A nanobody against an archaeal lipoate–protein ligase

The nanobody covered a largely helical surface of a lipoate–protein ligase from a Candidatus Bathyarchaeota archaeon. The patch mixed charged and nonpolar side chains and extended onto neighboring loops and a strand.

Target sequence, possibly a single domain of the enzyme: MERSADYKASGGKLVRIRLTEEAGHIRSVRITGDFFLIPEESVGKLEKMLEDTPLREQEIRLLVNRFYSATQAQGAGVTPDDFVKALLATREV

Starting nanobody: QVQLQESGGGLVQPGGSLRLSCAASGTIVSETAMGWYRQAPGKERELVASIDQGANTIYAESVEGRFTISRDNVKNTLYLQMNSLKPEDTAMYYCRDLFRASWGQGTQVTVSS

The two are predicted to dock like this:
Amino acid sequence: MERSADYKASGGKLVRIRLTEEAGHIRSVRITGDFFLIPEESVGKLEKMLEDTPLREQEIRLLVNRFYSATQAQGAGVTPDDFVKALLATREV
Amino acid sequence: QVQLQESGGGLVQPGGSLRLSCAASGTIVSETAMGWYRQAPGKERELVASIDQGANTIYAESVEGRFTISRDNVKNTLYLQMNSLKPEDTAMYYCRDLFRASWGQGTQVTVSS
Repeated sequence: MERSADYKASGGKLVRIRLTEEAGHIRSVRITGDFFLIPEESVGKLEKMLEDTPLREQEIRLLVNRFYSATQAQGAGVTPDDFVKALLATREV
Repeated sequence: QVQLQESGGGLVQPGGSLRLSCAASGTIVSETAMGWYRQAPGKERELVASIDQGANTIYAESVEGRFTISRDNVKNTLYLQMNSLKPEDTAMYYCRDLFRASWGQGTQVTVSS
């Protein structure tokens, strides 16, 4: 099942999610937008971490928080909560 | 290619303990974020615990205080110490390099009287 959301972060940046879901789990996900994440390649690591994850708030939040601590990513115009909310917004399609 | 081999599962009574091991190759456990997942029959797979390259740990609320993730960098091996086991902990347990998509075969943990 394909799901998507265009989510406006609190800082006004776009976070665009395109994912496929199978049996309640993320099969694949692409995260794009006009936010800045340093290092830039960190987005791909977040995408990989989310594979095989239930599309549920507690699981998504746990992994997003792990992503930031493990990569030491720094976002401009986007927060960890913005990614969580963008991912959960795909459930409303 | 990343290869992960889990071991140490088994049958244990409620309140018992087990230590799971995950021998890794194709990745270095101290240079990435490693995690333990579990999946019970008919349930979703869930992250149980993770440890990053700085040895910072995160636990699922359901296991916090009972489970401890650790690693041996010389043996390139990840561990999960499981104490105070409950029937609800019955599941297949998998280790994972969190930045990769590979899964091992898993090791079964069964908590039953």

Residues were numbered sequentially along each chain, without an antibody numbering scheme. At the start, the binder's CDR2 loop gathered around target Arg66 and Ala70, while CDR3 lay against the target from Lys45 to Glu51 and reached across to Arg66, Ala70 and Thr71. In the framework, binder Glu44 formed a salt bridge with target Arg56. All structures and outcomes described here were computed from models of the interface, not measured. Each mutant was built on and compared with the current lead, the best design up to that point.

1. The CDR3 edit p.Leu98Met gave a better predicted binder, which became the current lead. Leucine had packed against target Met49 and Arg66, and methionine did the same. The contacts therefore did not explain the gain, although an unbranched, flexible side chain may have settled more easily between these residues.

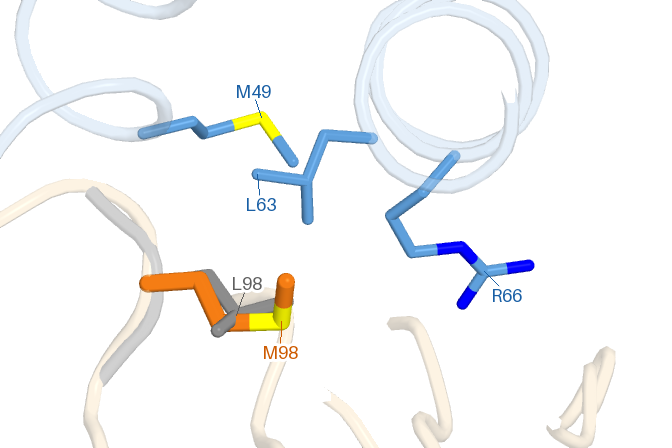
The p.Leu98Met edit, with the old side chain in gray, the new one in orange, and target Met49, Leu63 and Arg66 in blue. In every panel, a dashed line is a polar contact in that particular model; the discussion ignores those that don't recur across predictions.

2. With p.Asp52Glu + p.Met98Ile, predicted binding was greatly reduced. In CDR2, Asp52 had rested on target Arg66 and Ala70 and formed a salt bridge with the arginine, while Met98 had touched target Met49 and Arg66. The mutant could not be placed reliably on the target. One edit lengthened an acid and the other introduced a branch near the backbone, and this pair could not show which mattered.

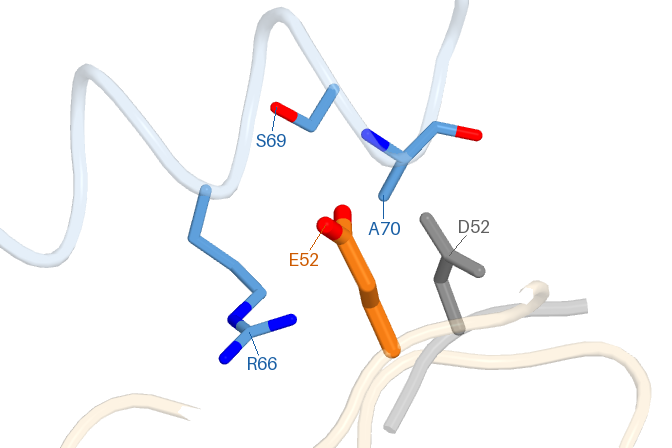
The p.Asp52Glu edit beside target Arg66, Ser69 and Ala70.

3. Predicted binding was improved by p.Ala101Ser in CDR3, and the edit was carried forward. Alanine had only packed against target Glu51. Serine kept that contact, added a hydrogen bond to the same residue and also met target Lys48, while binder Arg96 gained packing on target Met49. A small polar side chain plausibly suited this charged part of the surface.

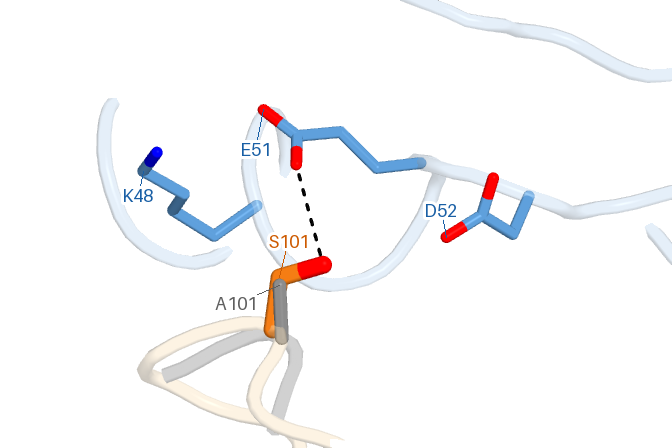
The p.Ala101Ser edit near target Lys48, Glu51 and Asp52.

4. The edit p.Arg96Lys left predicted binding essentially unchanged, and the current lead kept its arginine. From CDR3, Arg96 had hydrogen-bonded to the backbone of target Lys48, Met49 and Glu51 and packed on Met49. Lysine made no persistent contact, so the contacts did not account for the result. A long, positively charged side chain may have been enough without those particular bonds.

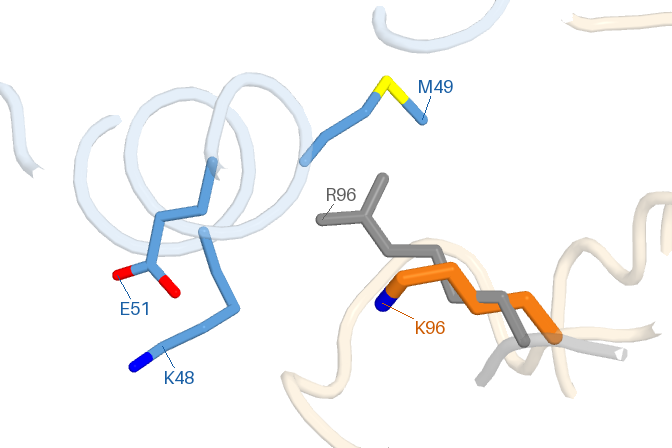
The p.Arg96Lys edit with target Lys48, Met49 and Glu51.

5. On its own, p.Met98Ile produced a far poorer predicted binder. Isoleucine still packed on target Met49, as methionine had, but binder Arg96 lost its packing on Met49 and its bond to the Lys48 backbone, and binder Ser101 lost its bond to target Glu51. Branching close to the backbone may have disturbed the seating of CDR3. This edit alone could have accounted for the decline in mutant 2.

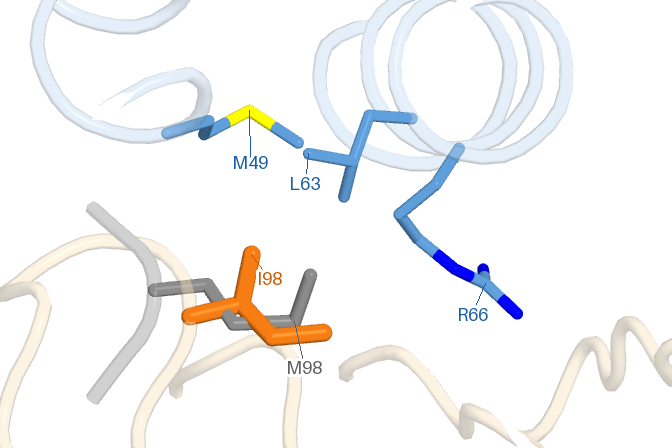
The p.Met98Ile edit among target Met49, Leu63 and Arg66.

6. Predicted binding fell sharply with p.Asp52Gln. Aspartate had packed on target Arg66 and Ala70 and paired with the arginine's charge, whereas the glutamine mutant had no dependable modelled pose. Glutamine was both longer and neutral. Its extra length may have been hard to fit against the helix, but the mutant did not separate size from charge.

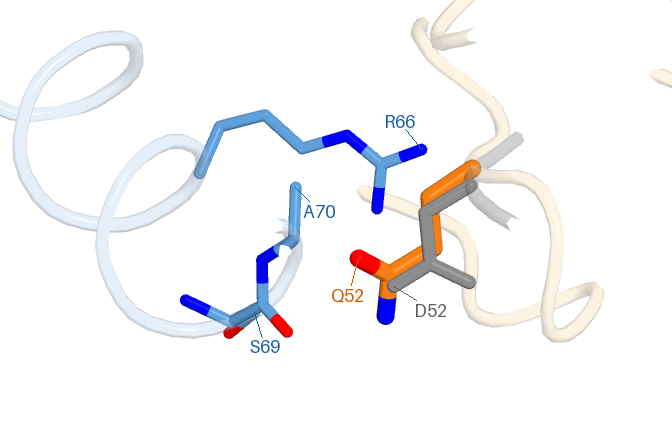
The p.Asp52Gln edit facing target Arg66, Ser69 and Ala70.

7. The CDR2 edit p.Ser50Gly made a much poorer predicted binder. Serine had hydrogen-bonded to target Arg66, and with glycine the position of the nanobody became uncertain. The arginine probably needed a polar partner here, though the added backbone freedom of glycine could also have unsettled the loop.

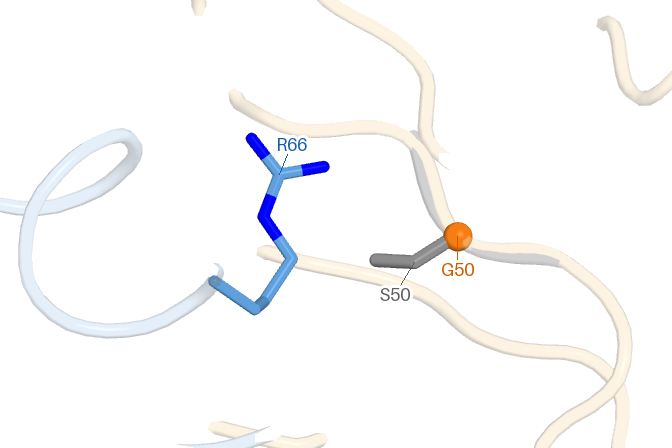
The p.Ser50Gly edit near target Arg66, with the mutant laid onto the earlier design's pose.

8. Together, p.Met98Leu + p.Ser101Gly reduced predicted binding severely. Leucine kept the packing on target Met49 and added Arg66, which binder Ser50 now also packed against. Glycine merely grazed target Lys48, giving up serine's packing there and its contacts with target Glu51. The added packing did not appear to compensate, but the loss could not be assigned to either edit from this mutant.

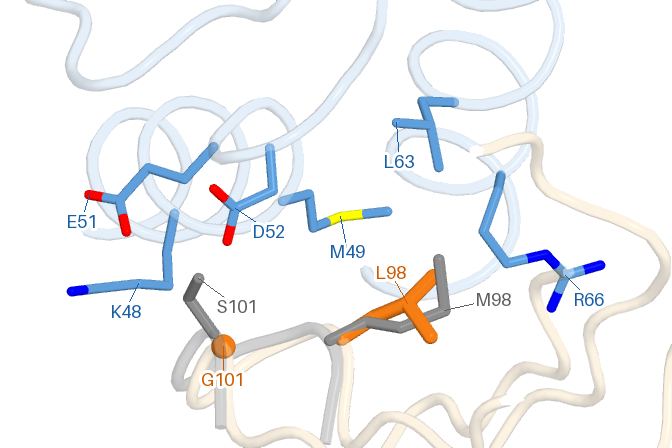
The p.Met98Leu + p.Ser101Gly edits with target Lys48, Met49, Glu51, Asp52, Leu63 and Arg66.

9. For p.Arg96Gly, predicted binding was greatly reduced. The edit removed the side chain that had reached the backbone of target Lys48, Met49 and Glu51, and no convincing pose emerged. Since lysine had been tolerated without lasting contacts, the likelier cause was a loss of bulk, positive charge or support for CDR3.

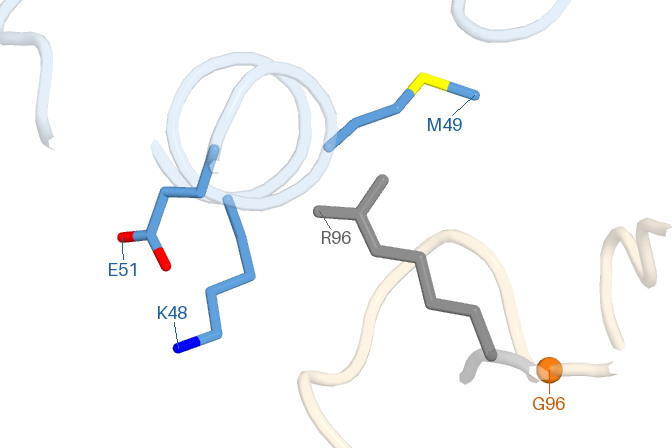
The p.Arg96Gly edit opposite target Lys48, Met49 and Glu51.

10. The mutant carrying p.Met98Trp was a far poorer predicted binder. Methionine had lain against target Met49, but the tryptophan version could not be positioned with confidence. Both residues were hydrophobic, which suggested that the broad, rigid indole ring was too large for the space.

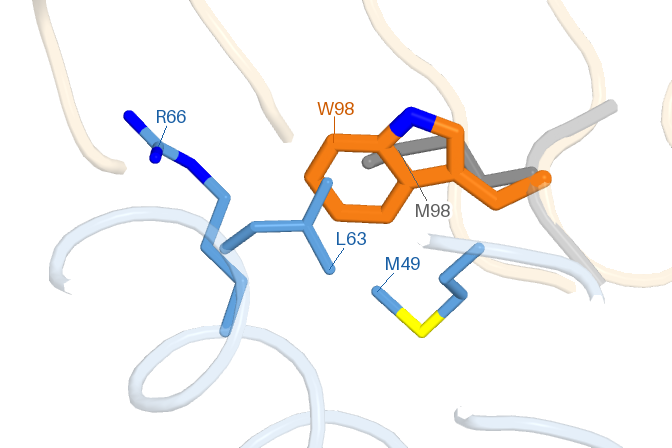
The p.Met98Trp edit beside target Met49, Leu63 and Arg66.

11. A large reduction in predicted binding followed p.Phe99Arg in CDR3. The phenylalanine ring had packed against target Lys45, Met49, Ala70 and Thr71, bridging the helical stretches of the site. With arginine, the model gave no reliable arrangement of the complex. A charged group was probably ill suited to this mostly nonpolar contact, especially beside a lysine.

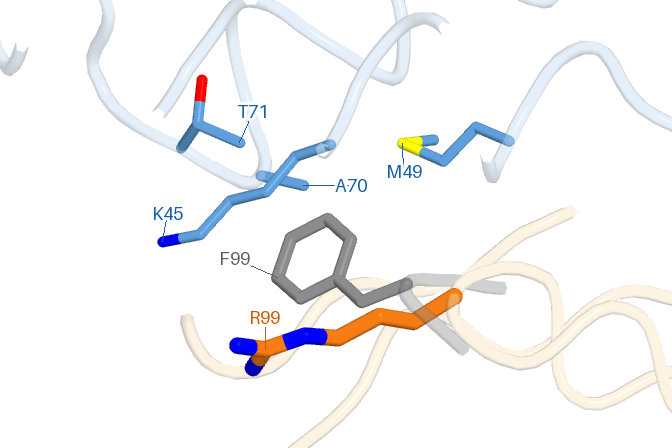
The p.Phe99Arg edit among target Lys45, Met49, Ala70 and Thr71.

12. The CDR2 pair p.Ile51Gln + p.Thr57Gln yielded a poorer predicted binder. Both original residues had only brushed target Arg66. Afterward Gln57 still did so, and Gln51 had no consistent contact. Such small changes did not explain the decline, which may have arisen within the nanobody, where isoleucine and threonine could have supported the shape of the loop.

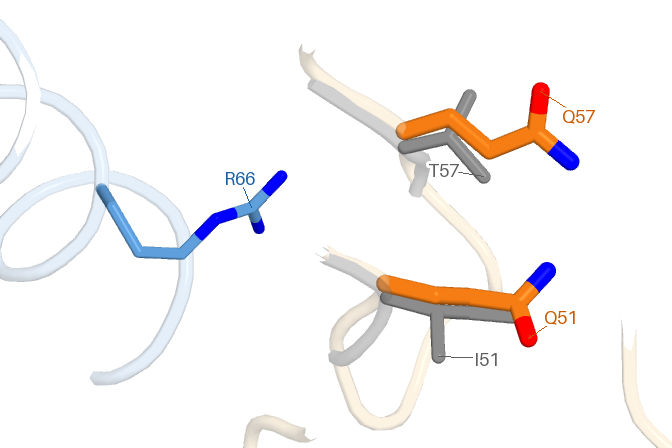
The p.Ile51Gln + p.Thr57Gln edits near target Arg66.

13. With p.Arg100Gly in CDR3, predicted binding stayed about the same, and the edit was not kept. Both residues made only glancing contact with target Lys48, consistent with a peripheral position. Elsewhere, binder Leu47 gained packing on target Leu63, binder Arg96 lost its packing on target Met49, and both Arg96 and Ser101 lost hydrogen bonds to target Glu51. Those bonds were apparently dispensable here, or their loss was offset.

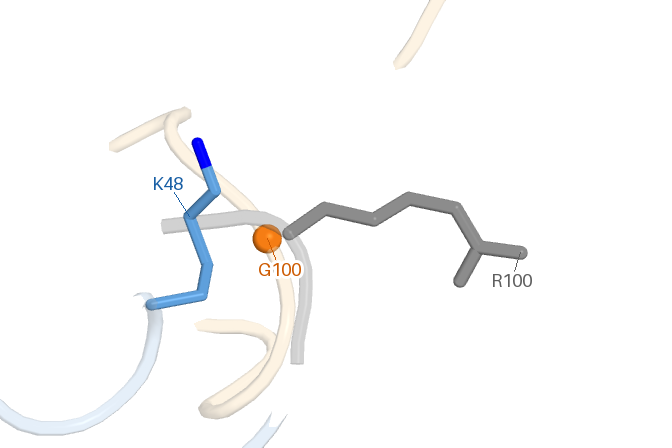
The p.Arg100Gly edit next to target Lys48.

14. The reversion p.Met98Leu reduced predicted binding. Either residue packed on target Met49, and the only contact lost was a distant backbone hydrogen bond from binder Arg45 to target His25, so the local contacts offered little explanation. The result agreed with mutant 1 in favoring methionine. It was also milder than that of mutant 8, suggesting that Gly101 had added to the loss there.

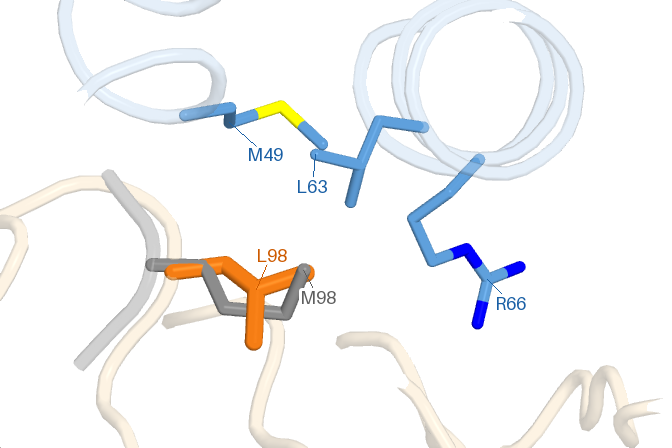
The p.Met98Leu edit with target Met49, Leu63 and Arg66.

15. Combining p.Ile58Leu + p.Ser101Thr gave a much poorer predicted binder. In CDR2, leucine packed on target Leu62 and Arg66 just as isoleucine had. Threonine retained target Lys48 but lost both the packing and the hydrogen bond with Glu51, perhaps because its extra methyl group fitted badly. Binder Leu47 gained contact with target Leu63, and binder Ser50 gained packing and a backbone hydrogen bond with Arg66. The visible losses lay at position 101, but neither edit was tested alone.

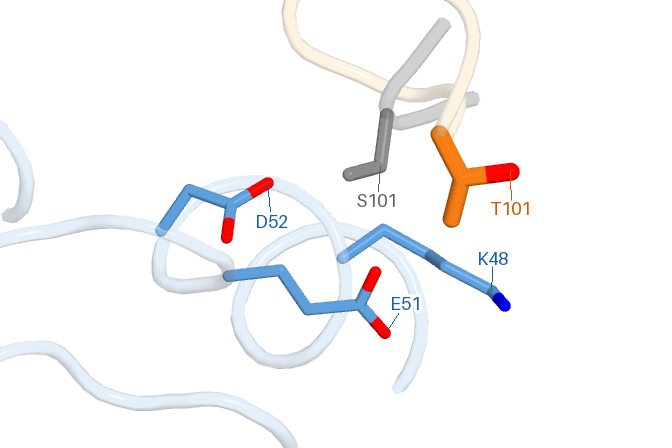
The p.Ser101Thr edit near target Lys48, Glu51 and Asp52.

16. The edit p.Ser50Asp improved predicted binding, and this mutant became the current lead. Where serine had offered target Arg66 a hydrogen bond, aspartate packed against it and formed a salt bridge. That pairing seemed to outweigh some costs in the framework. Binder Glu44 left target Pro54 and approached the like-charged Glu59, while binder Arg45 and Leu47 lost backbone hydrogen bonds to target His25 and Glu59, respectively.

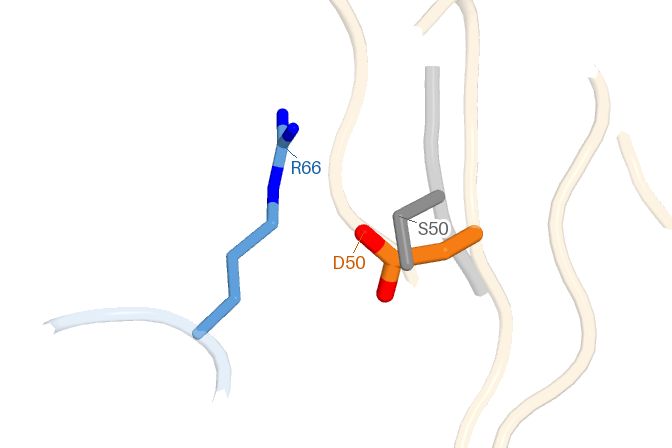
The p.Ser50Asp edit facing target Arg66.

17. A better predicted binder came from p.Asp52Val + p.Ile58Ser, and both edits were retained. In the current lead, binder Asp52 had packed only on target Ala70 and no longer formed its salt bridge. Valine packed on Arg66, Ser69 and Ala70, and Ser58 kept isoleucine's contact with Arg66. Binder Asn56 gained a hydrogen bond to Arg66, binder Met98 gained a backbone-to-backbone bond with target Met49, and binder Glu44 moved clear of target Glu59. With Asp50 supplying the negative charge, a compact nonpolar residue may have suited position 52, although the two edits were not separated.

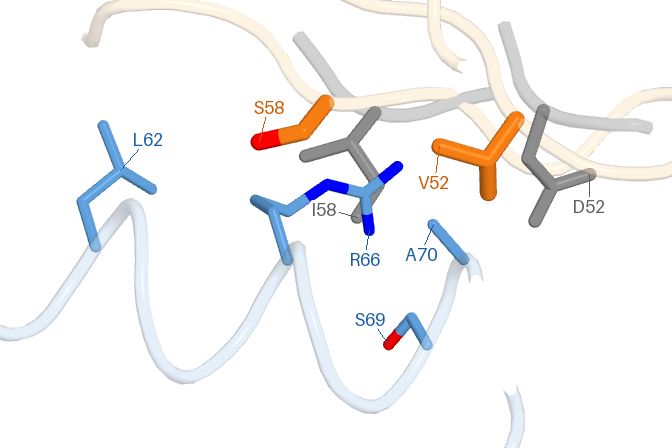
The p.Asp52Val + p.Ile58Ser edits with target Leu62, Arg66, Ser69 and Ala70.

The best design overall carried p.Ser50Asp + p.Asp52Val + p.Ile58Ser + p.Leu98Met + p.Ala101Ser. It was a far better predicted binder than the starting nanobody, and its interface was modelled with confidence.

Final nanobody: QVQLQESGGGLVQPGGSLRLSCAASGTIVSETAMGWYRQAPGKERELVADIVQGANTSYAESVEGRFTISRDNVKNTLYLQMNSLKPEDTAMYYCRDMFRSSWGQGTQVTVSS

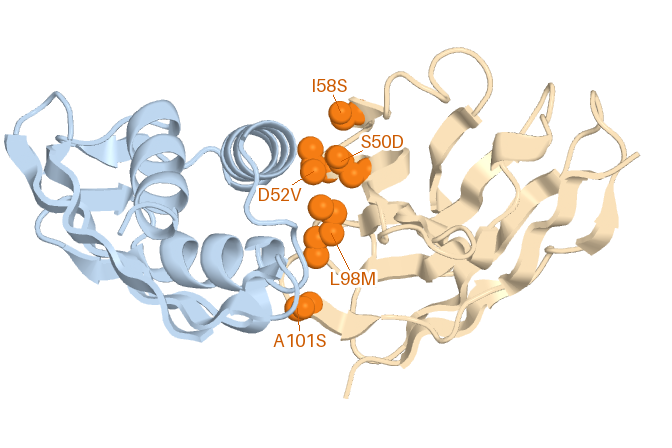
The whole final complex, with the target in pale blue, the binder in pale orange and the side chains that differ from the start as orange spheres.

The predictions favored a binder that engaged target Arg66 with CDR2 and the surface around target Met49 with CDR3. In CDR2, position 50 called for a polar partner for the arginine, with aspartate preferred to serine. Position 52 accommodated short side chains, either aspartate or, alongside Asp50 and Ser58, valine. In CDR3, the favored residues were a long basic one at 96, flexible methionine at 98, phenylalanine at 99 across the nonpolar contact, and small, polar serine at 101 beside target Lys48 and Glu51. Position 100 appeared permissive. Framework Glu44 and Trp103 also contacted target Arg56 and Asp52, respectively, but were never varied.

The predictions argued against glycine at binder positions 50 and 96, the longer glutamine at 52, branched or bulky side chains at 98, and arginine at 99. Glutamate at 52, leucine at 58, glycine or threonine at 101, and glutamines at 51 and 57 appeared only in unfavorable pairs, so the evidence against each was less direct.